# Mutating a minibinder against a bacterial alanine racemase domain protein

A lone tryptophan is the only aromatic residue in this binding site, which otherwise mixes alanine-rich helices with loops and charged side chains. It belongs to our target, a bacterial alanine racemase domain-containing protein, and the binder is a 75-residue minibinder.

Target sequence: MRRMSSTFLDSLDTPAPLVDLDRVERNLQRVATYAREHGLRWRPHTKTHKTAELGAMQVAAGASGVTVATLLEAEVMAAVSDDVLLAYPPVGARKLARLMALPSRVRLTVALDSLEVLEGLARAARDAGRTVGVLVEVDLGMRRVGLRSPDDAVALARSAASTSGVEFRGLTFYAGHIRVPQAELPGVMQAQSEAVATFVDALQSAGLPPEVISGGSTPTLWQSHAVKGLTEIRPGLNVLNDRNAAVIGACDWTECAYSVLATVVSTAVPGQVVIDAGAKALVKEEGLAPGYGVLLDRPEVVVKNLSEEHGLLDVSGTTWRPRIGERVRVVPNHVCVSVPQHPRLHVVRGDVSMATWEVAARGW

Starting binder: MKEKKGEKLLEELEELFRKNGFGSGVPKEVFQIYMEITENSENQEEREKYLEKFFKIKRKYRDKYYKEQKEKRKK

The predicted pose of the binder on its target:
């Protein structure tokens, strides 16, 4: 903090989320270059930032469309892209109505894993006078959603191809269970490639060749090209990154663009410093390393515990002894859950305010 | 926004892609054009009119780029 001279940062009330725009721009260039070099379409997930402006920056950097997980994200990101994937099975009349109310210029695709969701979607699409694309979601180990049987995937794809209101566009998967260090990725990615090939081969043999094979994640991003036949990747967390991404080498620490500015409020407990960023600012999510985050400028200082409004920093192994009122920046374990705790993001270059952007898709 | 300014922004967008290619070198300029359209449109109808044209141009150059890349990889 010795070089912090900006009255903006000094005047900003805490906790406050900061986005380093220089790092965002470099992160965008890196993924856009990678996707171009490997002939991959990039459809970043916007759940990370839930802001129209960051989505527009991703599209401007070369994204072919965006991926959304909620109807509110779909509504906000429809202003950002004419090509939207809802990577979530929409159930219920109100969700379907919101989806069909998106501007007609938006090419809409939905990921799903059941005939029931397919039929409801198709009926809503017919009633609205539009055609909605379908990606059949398969489970390659995450055990969250998705079909595990190639025969079941073929059956659902055949139904999508023969049902008025929808059209079969291909496969989607999310291997969120893969969170290993980068050096371990090649073998894991080979196994993923073989698993994907099983589903692709079954679809091709059934006369249903998938046009789209959509996958990817930030932990696996830089080895996406090792999955044979992949046409599209969806990593979006990489625009901001977080402690978990850095710990496994999916990004460099200098590529973490998101932090929460906080103020030291107590030093009374020996070996501990308390800041005003608690669980409500950072989220109490266990990470790939101990604690709930680290200080950006002092990564040896771990957030050892969180109360709702208190961040408890472990300083017992350090010589750092801050004063009450000193400012720090916390990198959370998981950016995607920290961002929507805040109504706005403060966008900076160094210590200069560039913008304040609403987290417009926070909520549902 | 005056129609002349809106059409000029779209012409600038197409020139950026023509000169620099899709997904290369100019993301800041493309983003700035998007922001000018959204911030300077007088109403929702005008904003949607220009956004539709903006995305159509982007899609044109995206599709051209990926077609060319597919042809290169066959060689």
């Amino acid at each position: 903090m010795r070089r912090m001279s900006s009255t903006f940062l000094d005047s900003l009330d805490t906790p406050a989320p900061l986005v380093d725009l220089d790092r965002v721009e470099r992160n965008l260039q890196r993924v856009a270059t990678y996707a171009r070099e490997h002939g991959l379409r990039w459809r970043p997930h916007t759940k990370t930032h839930k802001t129209a402006e960051l989505g527009a920056m991703q599209v401007a950097a070369g994204a072919s469309g965006v991926t959304v997980a909620t109807l509110l994200e779909a509504e906000v990101m429809a202003a950002v892209s004419d090509d939207v994937l809802l990577a979530y099975p929409p159930v219920g009349a109100r969700k379907l109505a919101r989806l069909m109310a998106l501007p007609s210029r938006v090419r809409l695709t939905v990921a799903l894993d059941s005939l029931e969701v397919l039929e409801g979607l198709a009926r809503a699409a017919r009633d609205a006078g539009r055609t909605v694309g379908v990606l059949v979601e398969v489970d390659l180990g995450m055990r969250r959603v998705g079909l595990r049987s190639p025969d079941d995937a073929v059956a659902l794809a055949r139904s999508a191809a023969s049902t008025s209101g929808v059209e079969f566009r291909g496969l989607t998967f999310y291997a969120g269970h893969i969170r290993v260090p980068q050096a371990e990725l090649p073998g894991v990615m080979q196994a993923q490639s073989e698993a994907v090939a099983t589903f692709v081969d079954a679809l091709q043999s059934a006369g249903l060749p998938p046009e789209v094979i959509s996958g990817g994640s930030t932990p696996t991003l830089w080895q996406s090209h090792a999955v044979k036949g992949l046409t599209e990747i969806r990593p979006g967390l990489n625009v901001l990154n977080d402690r978990n991404a850095a710990v496994i080498g999916a990004c460099d620490w200098t590529e973490c663009a998101y932090s929460v500015l906080a103020t030291v409020v107590s030093t009374a407990v020996p070996g501990q410093v308390v800041i005003d960023a608690g669980a409500k600012a950072l989220v109490k999510e266990e990470g790939l390393a101990p604690g709930y985050g680290v200080l950006l400028d002092r990564p040896e200082v771990v957030v050892k515990n969180l109360s709702e409004e208190h961040g408890l920093l472990d300083v017992s192994g350090t010589t750092w002894r801050p004063r009450i009122g000193e400012r720090v920046r916390v990198v959370p374990n998981h950016v995607c859950v920290s961002v929507p705790q805040h109504p706005r993001l403060h966008v900076v270059r160094g210590d200069v305010s560039m913008a304040t952007w609403e987290v417009a898709a926070r909520g549902w | 926004m005056k129609e002349k300014k809106g059409e000029k922004l779209l012409e600038e967008l197409e020139e950026l892609f023509r000169k620099n290619g899709f997904g290369s070198g100019v993301p800041k300029e493309v983003f700035q054009i998007y922001m000018e359209i959204t911030e300077n449109s007088e109403n929702q109808e005008e904003r949607e009119k220009y956004l539709e044209k903006f995305f159509k141009i982007k899609r044109k150059y995206r599709d051209k780029y990926y077609k060319e890349q597919k042809e290169k990889r066959k060689k």

The structures here are predictions, and every outcome comes from a model's assessment of the interface, not from an experiment. Each step mutates the incumbent, the best binder so far, and is compared with it.

1. Q: Does F31Y with R59M improve binding over the incumbent?

A: No, predicted binding declines sharply, and the model finds no reliable pose. The binder's F31, in helix 2, rests against target E53, A56, M57 and the tryptophan, W357. Its R59, in helix 3, forms a salt bridge with target D82. Tyrosine brings a hydroxyl to a largely nonpolar patch and methionine removes the charge, so either could be responsible.

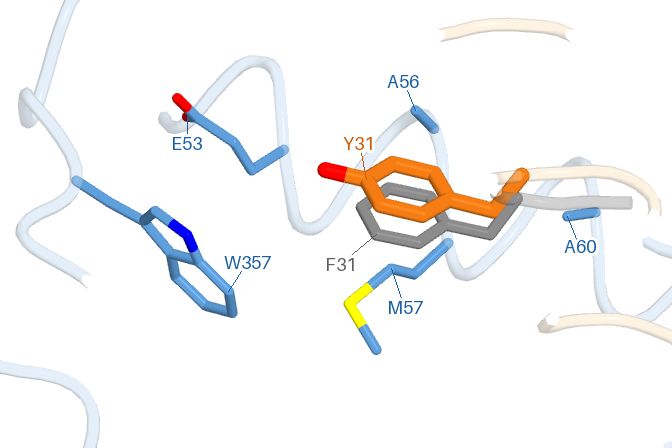
F31Y beside target E53, A56, M57, A60 and W357, with the old side chain gray, the new one orange and target residues blue. Here and below, any dashes link polar atoms that lie close in one sampled model; the text goes by what most predictions agree on, which may be fewer bonds.

2. Q: Do F55W and R73M weaken or strengthen the association?

A: They weaken it greatly in the prediction, leaving the placement uncertain. Binder F55 lies on target V80, S81, D82 and R105, where a larger ring may not fit. Further along helix 3, R73 hydrogen-bonds to the backbone of target H38, which a methionine side chain cannot mimic.

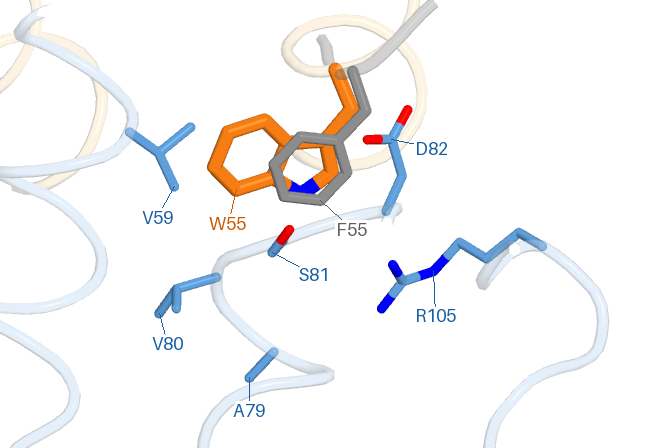
F55W among target V59, A79, V80, S81, D82 and R105.

3. Q: How does predicted affinity respond to E48L, D63T and Y65F?

A: It falls steeply, with no convincing complex. All three sit in helix 3. Leucine cannot keep E48's salt bridge to target R105, and phenylalanine lacks the hydroxyl Y65 offers to the backbone of target R36. D63 only grazes target R41. The lost polar links are plausible causes, but neither is tested alone.

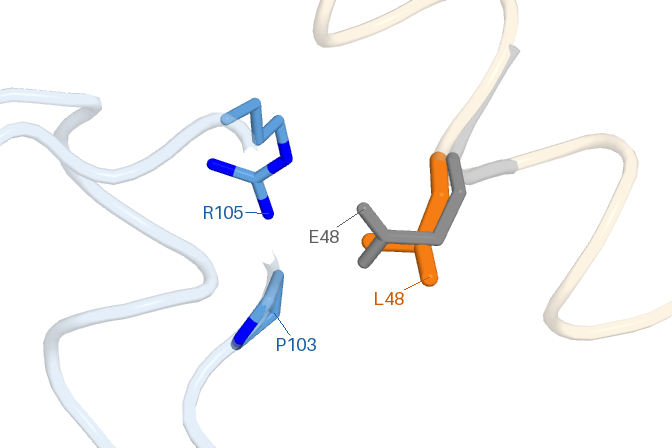
E48L laid onto the incumbent's pose, near target P103 and R105.

4. Q: With P27E and L51V, would binding suffer?

A: Yes, it is predicted to suffer badly, and no pose is trustworthy. Binder P27, in helix 2, touches target A61, while L51 merely brushes target A79 and R105. Glutamate may be awkward against that small nonpolar spot, or valine, a poorer helix former, may unsettle helix 3.

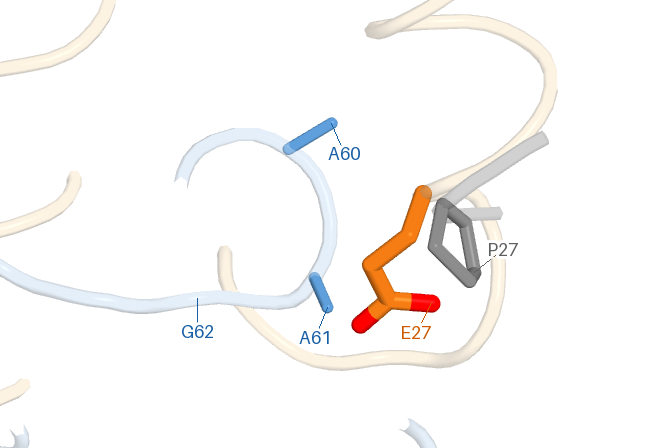
P27E next to target A60, A61 and G62.

5. Q: Are V30Y, F31N and Y65W worth making?

A: Probably not; a large drop in binding is predicted, without a dependable pose. Binder V30 meets target A60, and tyrosine may crowd it. Asparagine gives up the broad nonpolar face that F31 presents to target M57 and W357, while tryptophan replaces Y65's hydroxyl with more bulk beside target R36. Their separate effects are unknown.

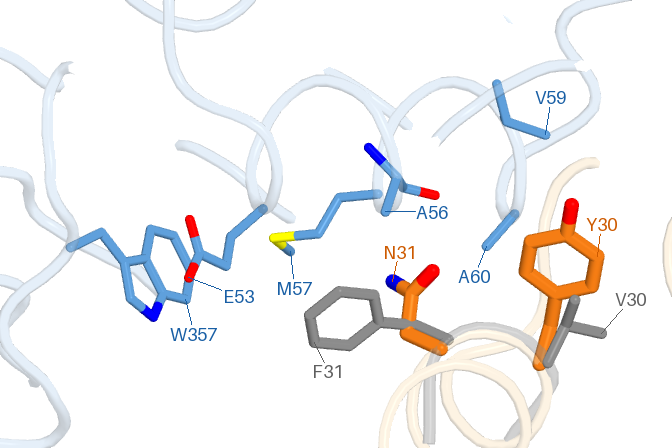
F31N and V30Y laid onto the incumbent's pose, with target E53, A56, M57, V59, A60 and W357.

6. Q: Would you expect K28Y, K58E and Y66K to destabilise the complex?

A: Yes, severe destabilisation is predicted, and the binder cannot be placed with confidence. K28Y removes the charge that pairs with target E25. K58E reverses a charge that bonds to the backbone of target A63. Y66K swaps a ring lying on target L40 and R41 for a positive side chain, which that arginine might repel.

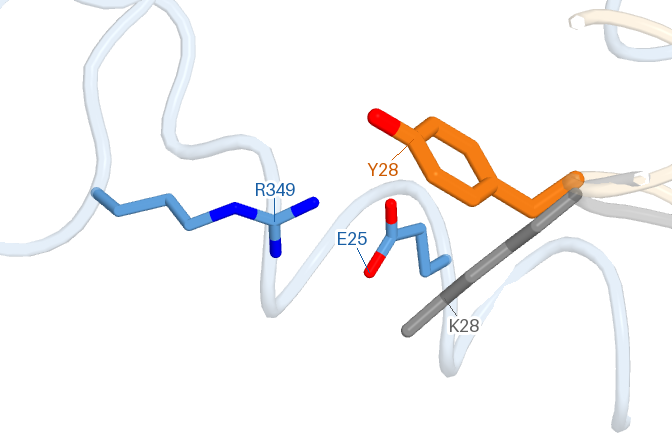
K28Y laid onto the incumbent's pose, near target E25 and R349.

7. Q: Does R59I bind better than the incumbent?

A: No, predicted binding is far poorer, with no reliable pose. This mutation stands alone, so the loss belongs to binder position 59. Like methionine in step 1, isoleucine cannot form the salt bridge to target D82, suggesting that this charge pair helps anchor helix 3.

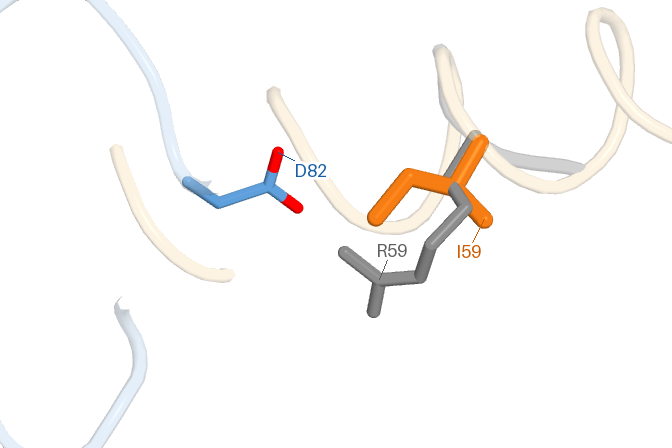
R59I laid onto the incumbent's pose, facing target D82.

8. Q: Do F31Y and L51Q weaken or strengthen the association?

A: The model says they weaken it drastically, and it settles on no pose. Binder L51 has little contact with the target, so suspicion falls on the new hydroxyl near target M57 and W357. Still, glutamine at 51 could disturb the binder's own packing.

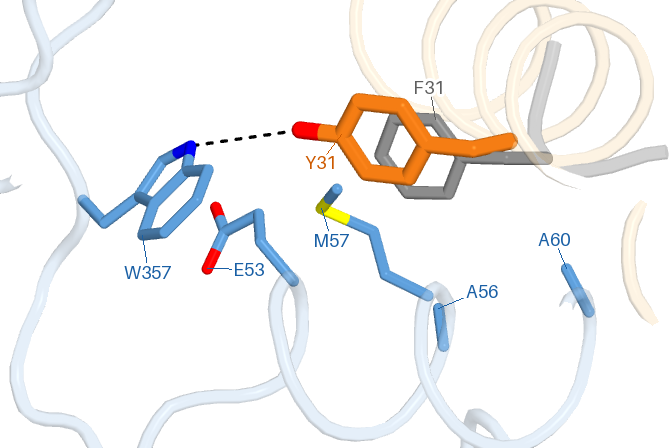
F31Y against target E53, A56, M57, A60 and W357.

9. Q: What happens to predicted affinity with Y66W?

A: It rises. Binder Y66 lies on target L40 and R41 and hydrogen-bonds to the L40 backbone. Tryptophan gives up that bond but keeps the packing and extends it to target G39. Broader coverage of this loop seems to outweigh the lost bond, and Y66W joins the incumbent.

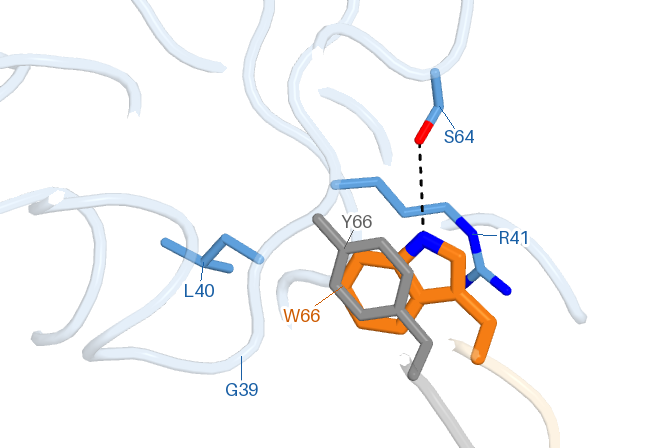
Y66W with target G39, L40, R41 and S64.

10. Q: If S24E, F31L and W66Y were made, would binding suffer?

A: Yes, heavily, according to the model. Binder loop residue S24 only grazes target R36, and glutamate finds no stable partner here. Leucine at 31 touches target A56, M57 and A60 but loses E53 and W357. Tyrosine at 66 regains its bond to target L40 and still reaches G39, so coverage alone may not explain tryptophan's advantage. Undoing step 9 and shrinking residue 31 may both contribute. W66 stays.

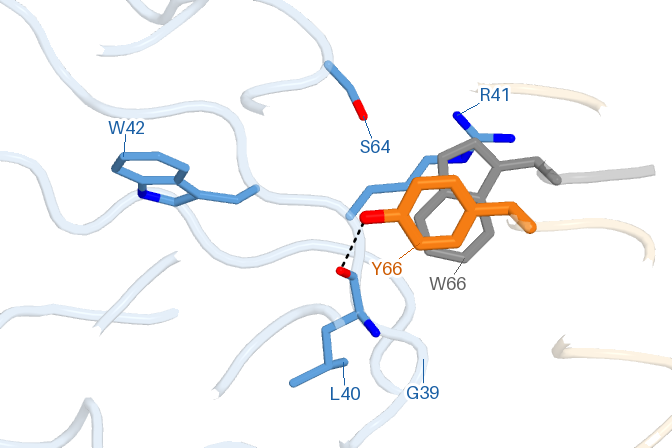
W66Y with target G39, L40, R41, W42 and S64.

11. Q: How about Y34L, M35Q and R73H: worth it?

A: Probably not, as predicted binding falls a long way. In helix 2, leucine keeps Y34's packing on target A56 and V80 but loses its hydrogen bond to the A79 backbone. Glutamine at 35 loosens the contact with target E53, and residue 73 loses a faint touch on target G39. Binder F31 also slips off target W357, so the damage may be shared.

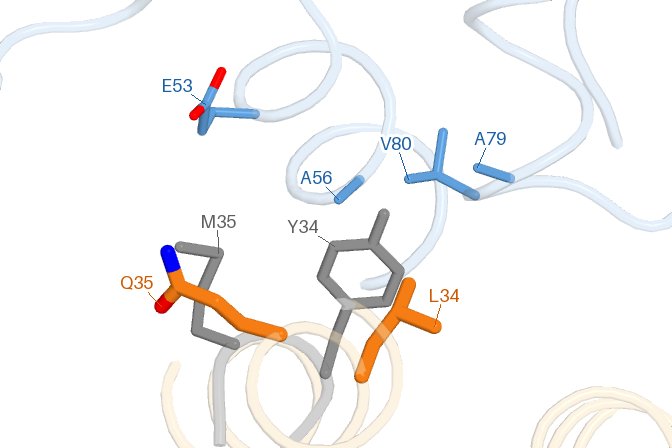
Y34L and M35Q near target E53, A56, A79 and V80.

12. Q: Would you expect Y34H to destabilise the complex?

A: No, predicted stability stays about the same. Histidine keeps the bond to target A79 and the packing on V80, though it leaves A56. A ring that donates a hydrogen bond may be enough here. The binder's K28 salt bridge to target E25 and its F31 contact with target W357 also disappear, so neither looks indispensable. The incumbent keeps Y34.

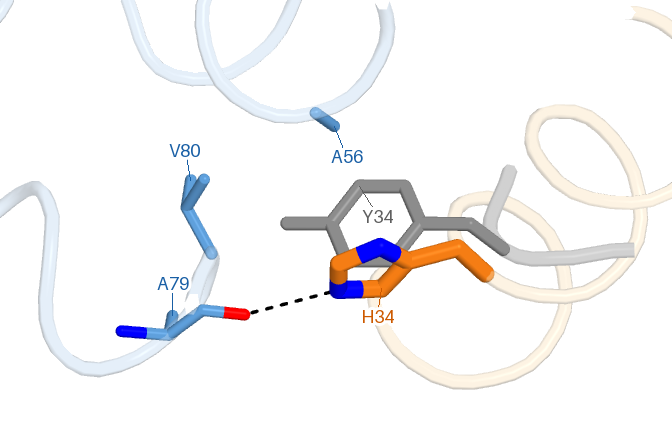
Y34H beside target A56, A79 and V80.

13. Q: Do S24V and T38V improve on the incumbent's binding?

A: Yes, predicted binding improves. Where serine hardly reaches target R36, valine at 24 settles against both R36 and A32. Binder residue 38, in helix 2, has no lasting target contact before or after. The new packing is the likelier cause, though V38 could act through the binder's fold. Both mutations are carried forward.

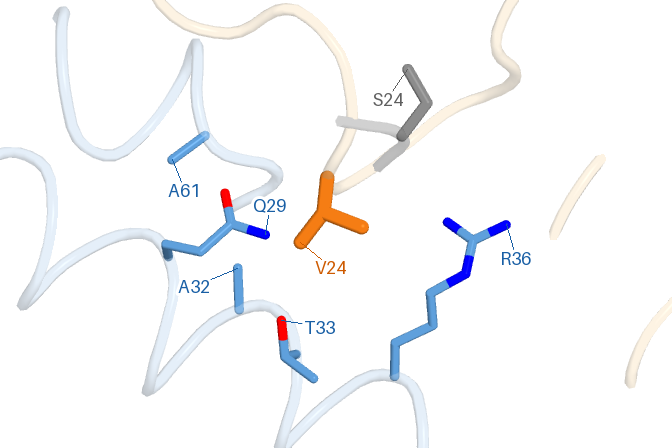
S24V among target Q29, A32, T33, R36 and A61.

14. Q: Do K28G, F31Y and Y34D weaken or strengthen the association?

A: They are predicted to weaken it greatly, and no credible pose emerges. Glycine drops the salt bridge to target E25 and may loosen helix 2. Aspartate replaces a ring lying on target A56, A79 and V80 with a short, charged group. F31Y again accompanies a large loss, again alongside other suspects.

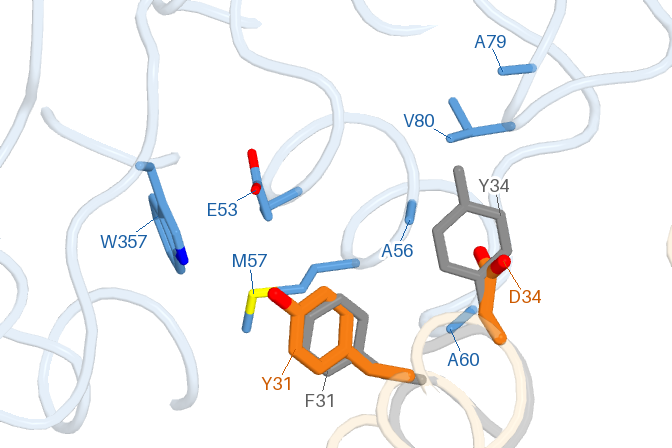
F31Y and Y34D with target E53, A56, M57, A60, A79, V80 and W357.

15. Q: How does predicted affinity change with F22E, V24E and P27A?

A: It rises. Binder E22 keeps its backbone bond to target R36 and trades packing on G62 for a salt bridge to that arginine. Binder E24 also pairs with R36, rests on target Q29 and A32, and hydrogen-bonds to T33 and, backbone to backbone, to A61. Alanine at 27 keeps proline's contact with target A61.

Charge pairing probably helps, but glutamate at 24 makes no stable contact in step 10, so its neighbours may matter. All three mutations are kept.

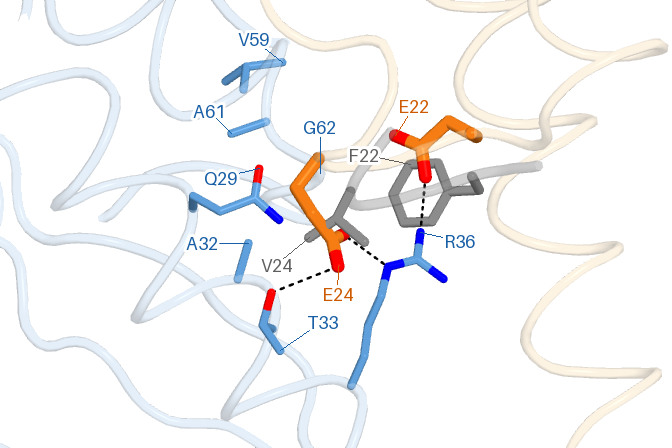
V24E and F22E with target Q29, A32, T33, R36, V59, A61 and G62.

This last incumbent is the best design overall. It carries F22E, S24E, P27A, T38V and Y66W, has a confidently modelled interface, and is predicted to bind far better than the starting binder.

Final binder: MKEKKGEKLLEELEELFRKNGEGEGVAKEVFQIYMEIVENSENQEEREKYLEKFFKIKRKYRDKYWKEQKEKRKK

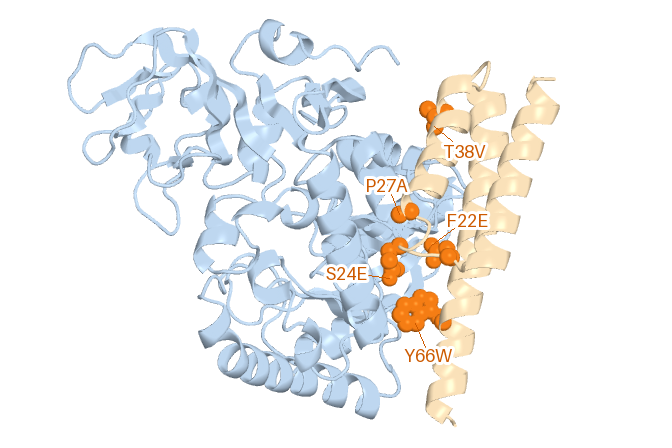
The final complex, with the target pale blue, the binder pale orange and side chains that differ from the start as orange spheres.

So what does this target want? The clearest predictions, from single mutations, favor arginine at binder position 59 opposite target D82 and tryptophan at 66 over the target's G39–R41 loop. At 34, tyrosine and histidine both serve, each a ring that bonds to the backbone of target A79.

Combined mutations give softer guidance. The predictions favor glutamates at binder positions 22 and 24 around target R36, together with alanine at 27. They also favor keeping the binder's F31 on the target's A56, M57 and W357 patch, its F55 against target V80, and its E48 paired with target R105. Avoid nonpolar replacements for R59, and be wary of polar or smaller side chains at 31, extra bulk at 30 or 55, and losing the ring at 34 or 66.